# Binding a charged helical face of a tautomerase with a nanobody

This site on a Hyphomicrobiales tautomerase poses a problem of mixed chemistry: its helices set acidic and basic side chains beside small nonpolar ones, so a binder must cover the nonpolar surface while accommodating both kinds of charge. All structures and binding effects here are model predictions, and experiments might show otherwise.

Target sequence: MPLLKIHTIEGRTSEEISTLLDVLHRAMVDSFGVPEDDRYQILSQHPADHLRALDTGLGFTRTKKFVLVEIVSRPRPRAQKELFYEKACSGLLRACGIGSTDVMFTFVTNSDEDWSFGLGQAQFLTGAL

Starting nanobody: QVQLAESGGGLVQPGGSLRLSCSASGGTSKLKLMGWYRQAPGKQRELVASILLKKSGITNYADSVKGRFTISRDNVEKRVYLEMNNLKPEDTAVYYCNADDFSIIYWGQGTQVTVSS

This is the structural model for those sequences.
Amino acid sequence: MPLLKIHTIEGRTSEEISTLLDVLHRAMVDSFGVPEDDRYQILSQHPADHLRALDTGLGFTRTKKFVLVEIVSRPRPRAQKELFYEKACSGLLRACGIGSTDVMFTFVTNSDEDWSFGLGQAQFLTGAL
Amino acid sequence: QVQLAESGGGLVQPGGSLRLSCSASGGTSKLKLMGWYRQAPGKQRELVASILLKKSGITNYADSVKGRFTISRDNVEKRVYLEMNNLKPEDTAVYYCNADDFSIIYWGQGTQVTVSS
């Protein structure tokens, strides 16, 4: 049950944002094998001077199209993470015109007890999920 | 299964124009995007243009074709066009239609475009 937090620089229309979110959701479902309705996404648009990203010495240049994707999830196998990076970057290029040197991912791994979807309950612990 | 049919390739002189067409048939209801890629001999296949099949019709172009090529679509059918103007010898390639539902990518057989005097 991943939560995606997506950070962008300002300037995209609502339709461009909707497309970006749809691409990322499809990549997640296909890579992790989770249900279609496991959809939790928060998109934040930032003034350009509030989101600063360099290249960590890897030798590429970021543009105003830069996107940071945080994935908050229970543990995922390395192969699923690598597949997600590949599918997400491919979809972002085709549908959004975002090159892979403008896409950054990071996972934040948590556990069953770290999720409450509602009713003040931890549904992974109650057996409801 | 989605099937793609391209047409409109051929031989053209530098500065000339061609119009490529691609139609999608089969299970097309979930398609989200259609577009064109090209592959020249000894090079990797590269994106030329793409268009969303939603009402917005958002387009993306490779830098090398901006201002010369225009992608468009039929409003009713799953059909896309690539208008190629001011063609140059470096545009010579096999052009592939593609369609995808953000999950599966479908490819056409390709159509040859040759720009030569």
């Amino acid at each position: 049950m991943p939560l995606l937090k997506i950070h962008t620089i300002e300037g995209r229309t609502s339709e461009e944002i909707s497309t970006l979110l749809d691409v990322l959701h499809r990549a997640m479902v296909d890579s992790f094998g989770v249900p279609e309705d496991d959809r939790y996404q928060i998109l934040s648009q930032h003034p350009a001077d509030h989101l600063r990203a360099l290249d960590t010495g890897l030798g590429f240049t970021r543009t105003k199209k830069f996107v940071l994707v945080e994935i908050v999830s229970r543990p995922r196998p390395r192969a699923q993470k690598e597949l997600f990076y590949e599918k997400a970057c491919s979809g972002l290029l085709r549908a959004c015109g975002i090159g892979s040197t403008d896409v950054m991912f990071t996972f934040v791994t948590n556990s069953d007890e770290d999720w409450s979807f509602g009713l003040g309950q931890a549904q992974f612990l109650t057996g409801a999920l | 299964q989605v099937q793609l049919a391209e047409s409109g390739g051929g031989l053209v002189q530098p500065g000339g124009s061609l119009r490529l067409s691609c139609s999608a048939s089969g299970g097309t209801s979930k398609l989200k995007l259609m577009g064109w890629y090209r592959q020249a001999p000894g090079k990797q296949r590269e994106l030329v243009a793409s268009i969303l099949l939603k009402k917005s019709g958002i387009t993306n172009y490779a830098d090398s074709v901006k201002g010369r090529f225009t992608i468009s679509r039929d409003n009713v059918e799953k059909r896309v066009y690539l208008e190629m103007n001011n063609l140059k010898p470096e545009d010579t390639a096999v052009y592939y239609c593609n369609a995808d539902d953000f999950s599966i990518i479908y490819w056409g057989q390709g159509t040859q475009v040759t720009v030569s005097s």

Numbering is sequential along each chain, not by an antibody scheme. The nanobody's CDR2 lies against target Glu15, Glu16, Thr19 and Asp22, while CDR3 reaches Val23, Arg26, Asp30 and Arg94. Each step mutates the nanobody's parent sequence, the best design so far.

## 1. Lys54Tyr

Lys54 in CDR2 forms a salt bridge with target Asp22. In the computational screen, Lys54Tyr is predicted to strengthen binding, and it enters the parent sequence. The tyrosine only grazes Glu15, Thr19 and Asp22, but binder Lys55 and Ser56 gain contacts with Glu15, suggesting a better-seated loop.

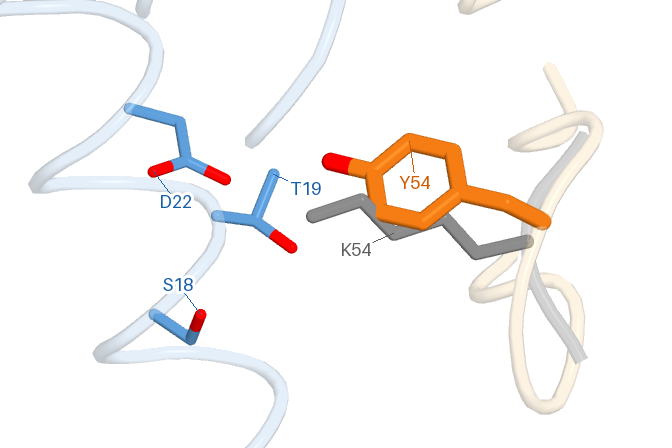
Lys54Tyr near target Ser18, Thr19 and Asp22, with the old side chain gray, the new one orange and target residues blue. The close-ups each come from a single predicted structure, whose polar contacts are dashed; the text follows the consensus of the predictions, so the two can differ.

## 2. Ser103Gln

Ser103 in CDR3 hydrogen-bonds to target Arg26 and Asp30 and rests against Arg26. Ser103Gln brings a large loss in predicted affinity. No reliable binding pose emerges; glutamine is probably too long to reproduce the serine's close bonds.

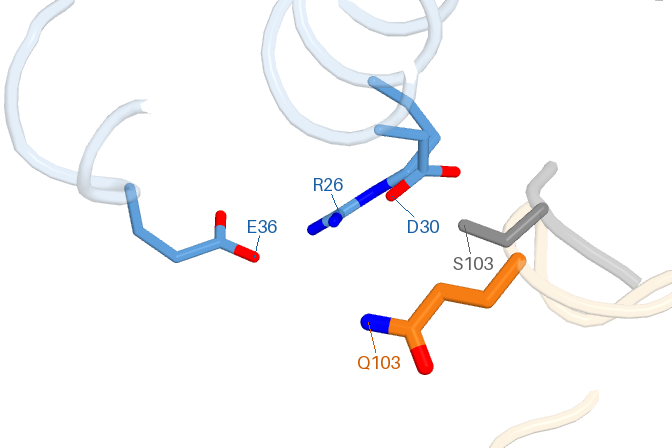
Ser103Gln with target Arg26, Asp30 and Glu36.

## 3. Phe102Trp

Phe102 in CDR3 lies against target Val23, Arg26 and Ala95. Phe102Trp yields a looser binder in the model. Tryptophan keeps those partners, but binder Ser103 loses its hydrogen bond to Asp30, perhaps because the larger ring shifts the loop.

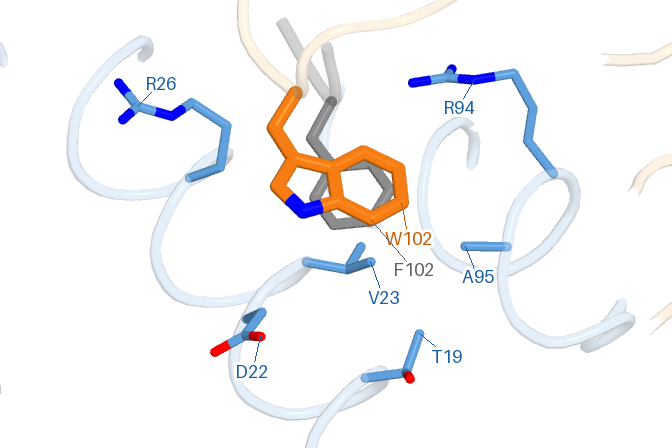
Phe102Trp among target Val23, Arg26, Ala95 and their neighbors.

## 4. Ser56Arg

Ser56 in CDR2 hydrogen-bonds to target Glu15 through both backbone and side chain. Predicted binding after Ser56Arg is worse than the parent's. Arginine keeps the backbone bond and forms a salt bridge with Glu15, which may not repay the cost of immobilizing a long side chain.

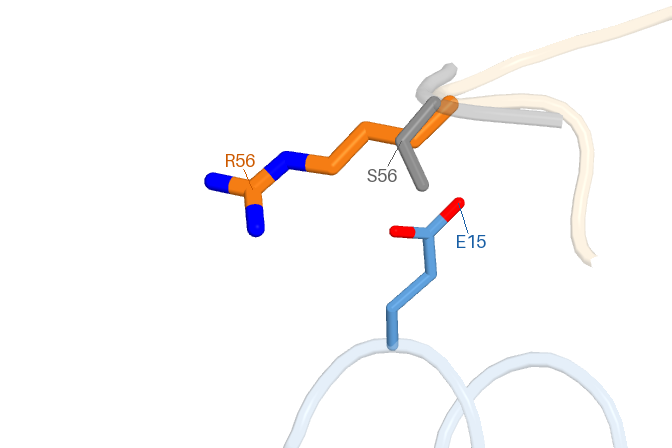
Ser56Arg beside target Glu15.

## 5. Leu33Arg

Leu33 in CDR1 sits against target Arg94 and Ala95. The computed affinity with Leu33Arg falls far behind the parent's. The model cannot place this variant with confidence, plausibly because it crowds a bulky positive group against Arg94.

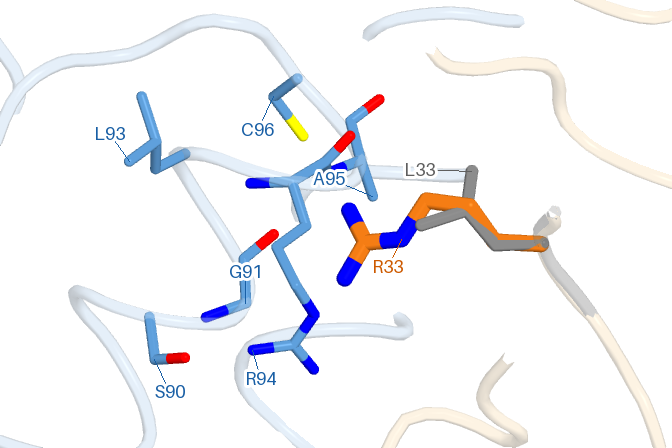
Leu33Arg laid onto the earlier design's pose, near target Arg94 and Ala95.

## 6. Phe102Ile

Isoleucine replaces the CDR3 ring that covers target Val23, Arg26 and Ala95. Following Phe102Ile, the modelled complex shows severely impaired binding and no dependable pose. A short, branched side chain presumably cannot span this patch as a flat ring does.

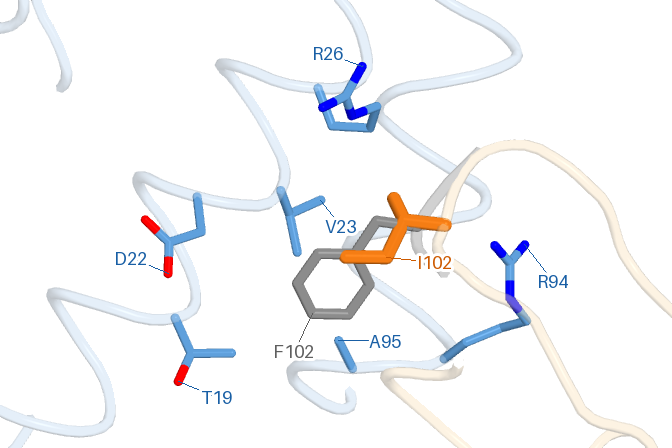
Phe102Ile facing target Val23, Arg26, Ala95 and nearby residues.

## 7. Asp100Asn

Asp100 in CDR3 makes a salt bridge with target Arg94. Asp100Asn is predicted to weaken binding sharply, leaving the pose uncertain. Since asparagine is nearly the same size, the missing negative charge is the likely cause.

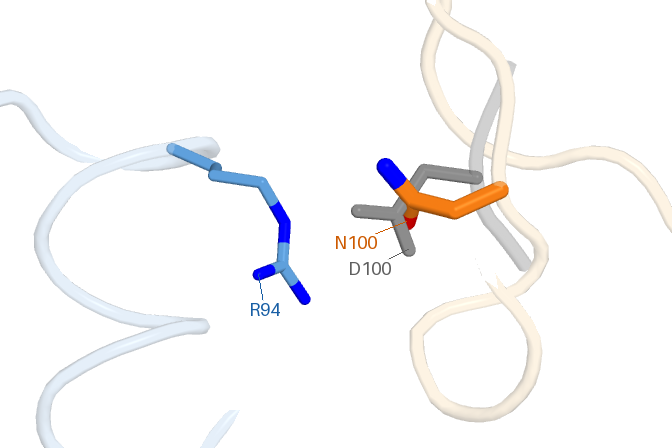
Asp100Asn next to target Arg94.

## 8. Ser103Asp

Aspartate replaces the serine that bridges target Arg26 and Asp30. Ser103Asp shows a large drop in computed affinity, with no well-defined complex. Any attraction to Arg26 may be outweighed by extra bulk and repulsion from Asp30.

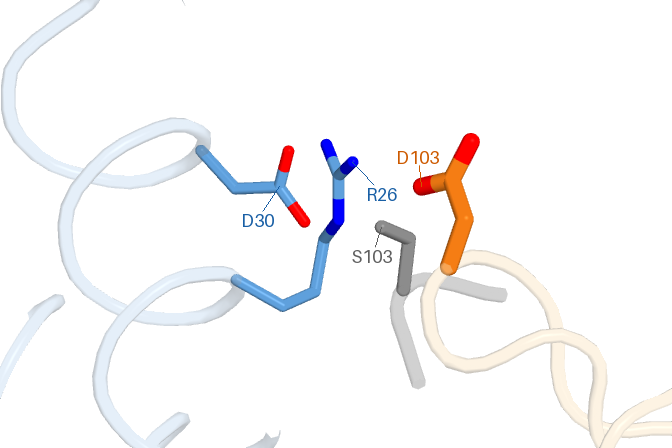
Ser103Asp with target Arg26 and Asp30.

## 9. Ile105Ser

Ile105 in CDR3 leans on target Arg94. Ile105Ser gives a binder predicted to hold less tightly. Serine hardly reaches the arginine, and a new salt bridge from binder Lys55 to Asp22 apparently fails to offset the lost nonpolar cover.

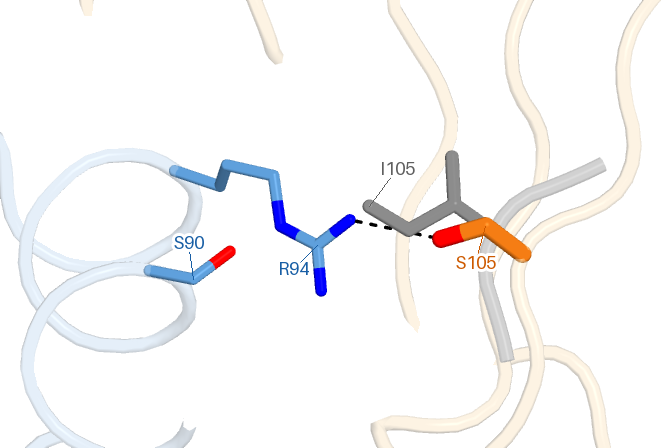
Ile105Ser near target Ser90 and Arg94.

## 10. Asn98Glu

Asn98 in CDR3 only brushes target Arg94. Predicted binding after Asn98Glu is better than the parent's, and the mutation is carried forward. Glutamate forms a salt bridge with Arg94, probably because it supplies both the reach and the charge that asparagine lacks.

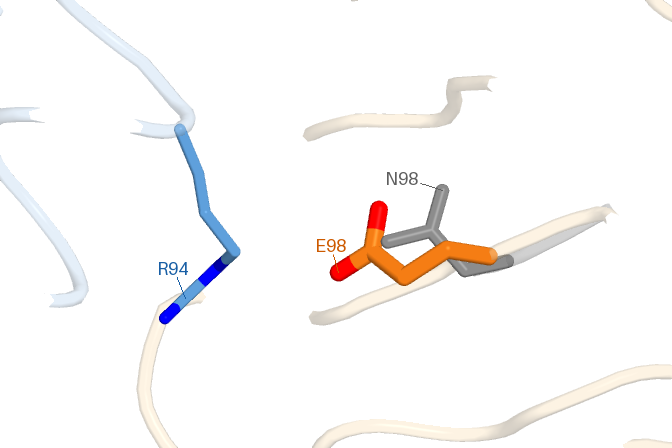
Asn98Glu beside target Arg94.

## 11. Ser103Asp with Glu98 present

In the updated parent, Ser103 still touches target Arg26 and hydrogen-bonds to Asp30. The expected affinity with Ser103Asp trails the parent's by a wide margin. Again no trustworthy pose appears, suggesting a local mismatch that the added salt bridge cannot overcome.

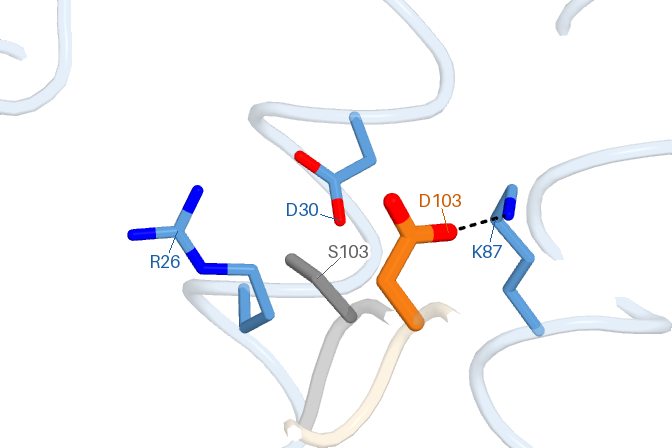
Ser103Asp with target Arg26, Asp30 and Lys87.

## 12. Phe102Gly

This mutation removes the side chain lying across target Val23, Arg26 and Ala95. Following Phe102Gly, the complex shows much poorer predicted binding. Glycine just skims Arg26 and Asp30, and binder Ser103 no longer rests on Arg26, although Lys55 gains a salt bridge with Asp22. The ring seems both to cover the patch and to position its neighbor.

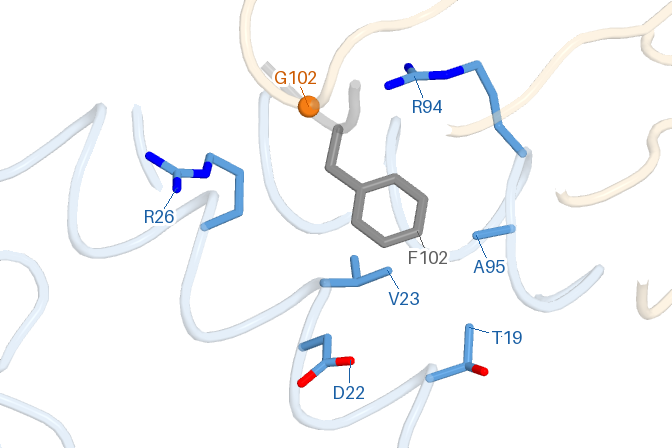
Phe102Gly opposite target Val23, Arg26, Ala95 and surrounding residues.

## 13. Lys55Gly

Lys55 in CDR2 contacts target Glu15 and hydrogen-bonds to Ser18. Lys55Gly is predicted to strengthen binding and joins the parent sequence. Glycine has little contact with Glu15, but binder Leu52 now meets Ala95 and Tyr54 hydrogen-bonds to Thr19. Its backbone freedom may let the loop settle more favorably.

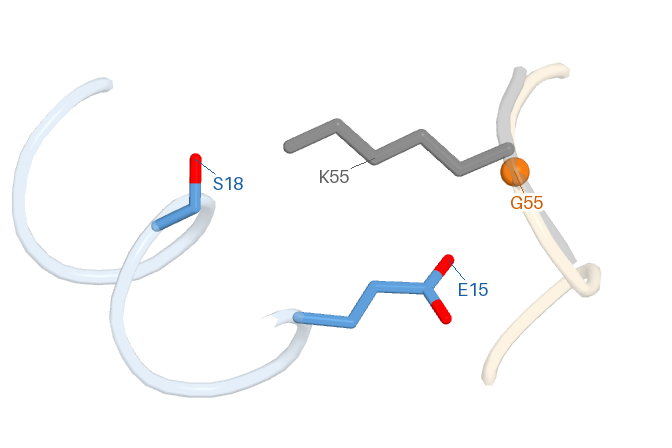
Lys55Gly near target Glu15 and Ser18.

## 14. Leu33Val

Leu33 in CDR1 now rests on target Arg94. Leu33Val gives a gain in computed affinity and is kept. Valine only lightly touches Arg94 and Ala95, and binder Asn60 loses a hydrogen bond to the Gly97 backbone. These contacts do not explain the gain, though relief of crowding is possible.

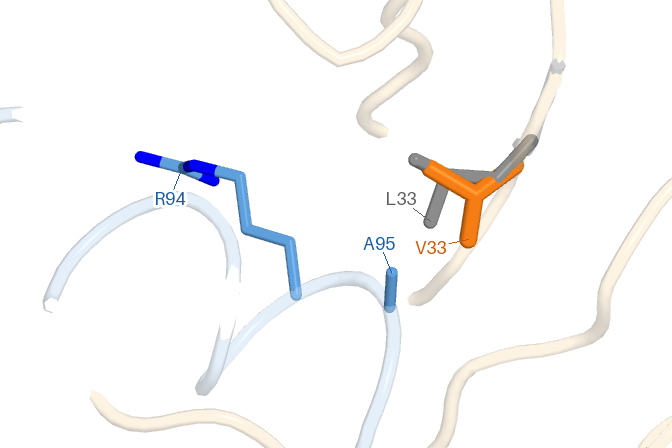
Leu33Val with target Arg94 and Ala95.

## 15. Tyr54Ser

Tyr54 in CDR2 hydrogen-bonds to target Thr19. Tyr54Ser yields a weaker binder in the prediction. Serine loses that bond and only grazes Glu15, although binder Asn60 regains its bond to Gly97. The hydroxyl likely needs the ring's length to reach Thr19.

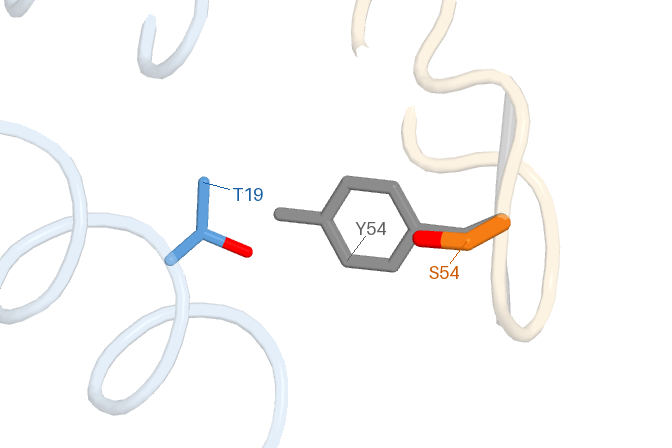
Tyr54Ser near target Thr19.

## 16. Val33Tyr

Val33 in CDR1 makes only glancing contact with target Arg94 and Ala95. Modelled binding after Val33Tyr is far worse than the parent's, and no convincing pose is found. Together with the arginine, leucine and valine results, this suggests that the position has little room.

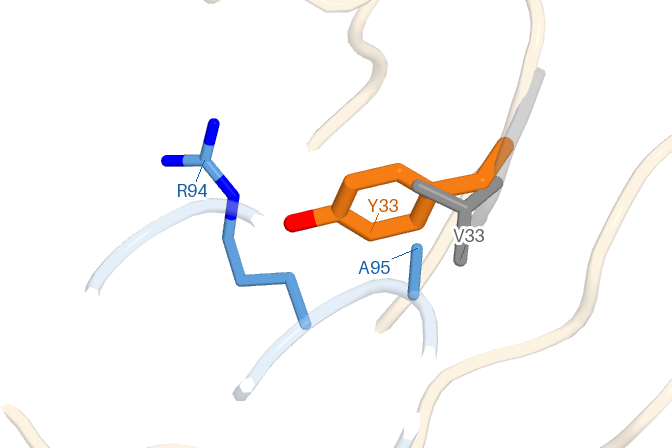
Val33Tyr facing target Arg94 and Ala95.

## The resulting design

The best design comes from step 14 and carries Leu33Val/Lys54Tyr/Lys55Gly/Asn98Glu. It is predicted to bind far better than the starting nanobody, with a confidently modelled interface.

Final nanobody: QVQLAESGGGLVQPGGSLRLSCSASGGTSKLKVMGWYRQAPGKQRELVASILLYGSGITNYADSVKGRFTISRDNVEKRVYLEMNNLKPEDTAVYYCEADDFSIIYWGQGTQVTVSS

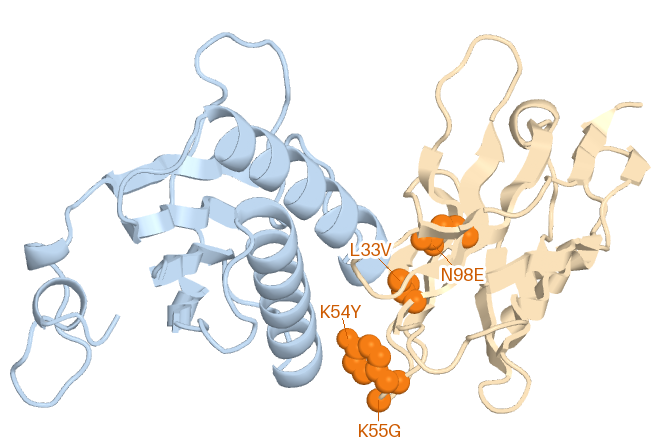
The final complex, with the target pale blue, the binder pale orange and the mutated side chains as orange spheres.

## What the predictions favor

Around target Arg94, the predictions favor acidic residues with nonpolar support: binder Glu98 makes the final salt bridge, while Asp100 and Ile105 lie against the arginine. Neutralizing Asp100, tried only before Glu98 is present, is strongly disfavored. Nearby, binder position 33 suits a small aliphatic residue, with arginine and tyrosine to be avoided.

The target patch of Val23, Arg26 and Ala95 prefers phenylalanine at binder position 102 over tryptophan, isoleucine or glycine. Beside it, Arg26 and Asp30 favor a compact serine at 103 over glutamine or aspartate.

Along target Glu15 and Thr19, the predictions favor Tyr54, Gly55 and Ser56 in CDR2. Despite the acidic surface, the neutral option comes out ahead of lysine or arginine at each of these positions, so a possible salt bridge is not reason enough to add charge. Binder Leu47, Ser50, Leu52, Ile58 and Asn60 supply further packing and hydrogen bonds to the target backbone, but their importance remains untested.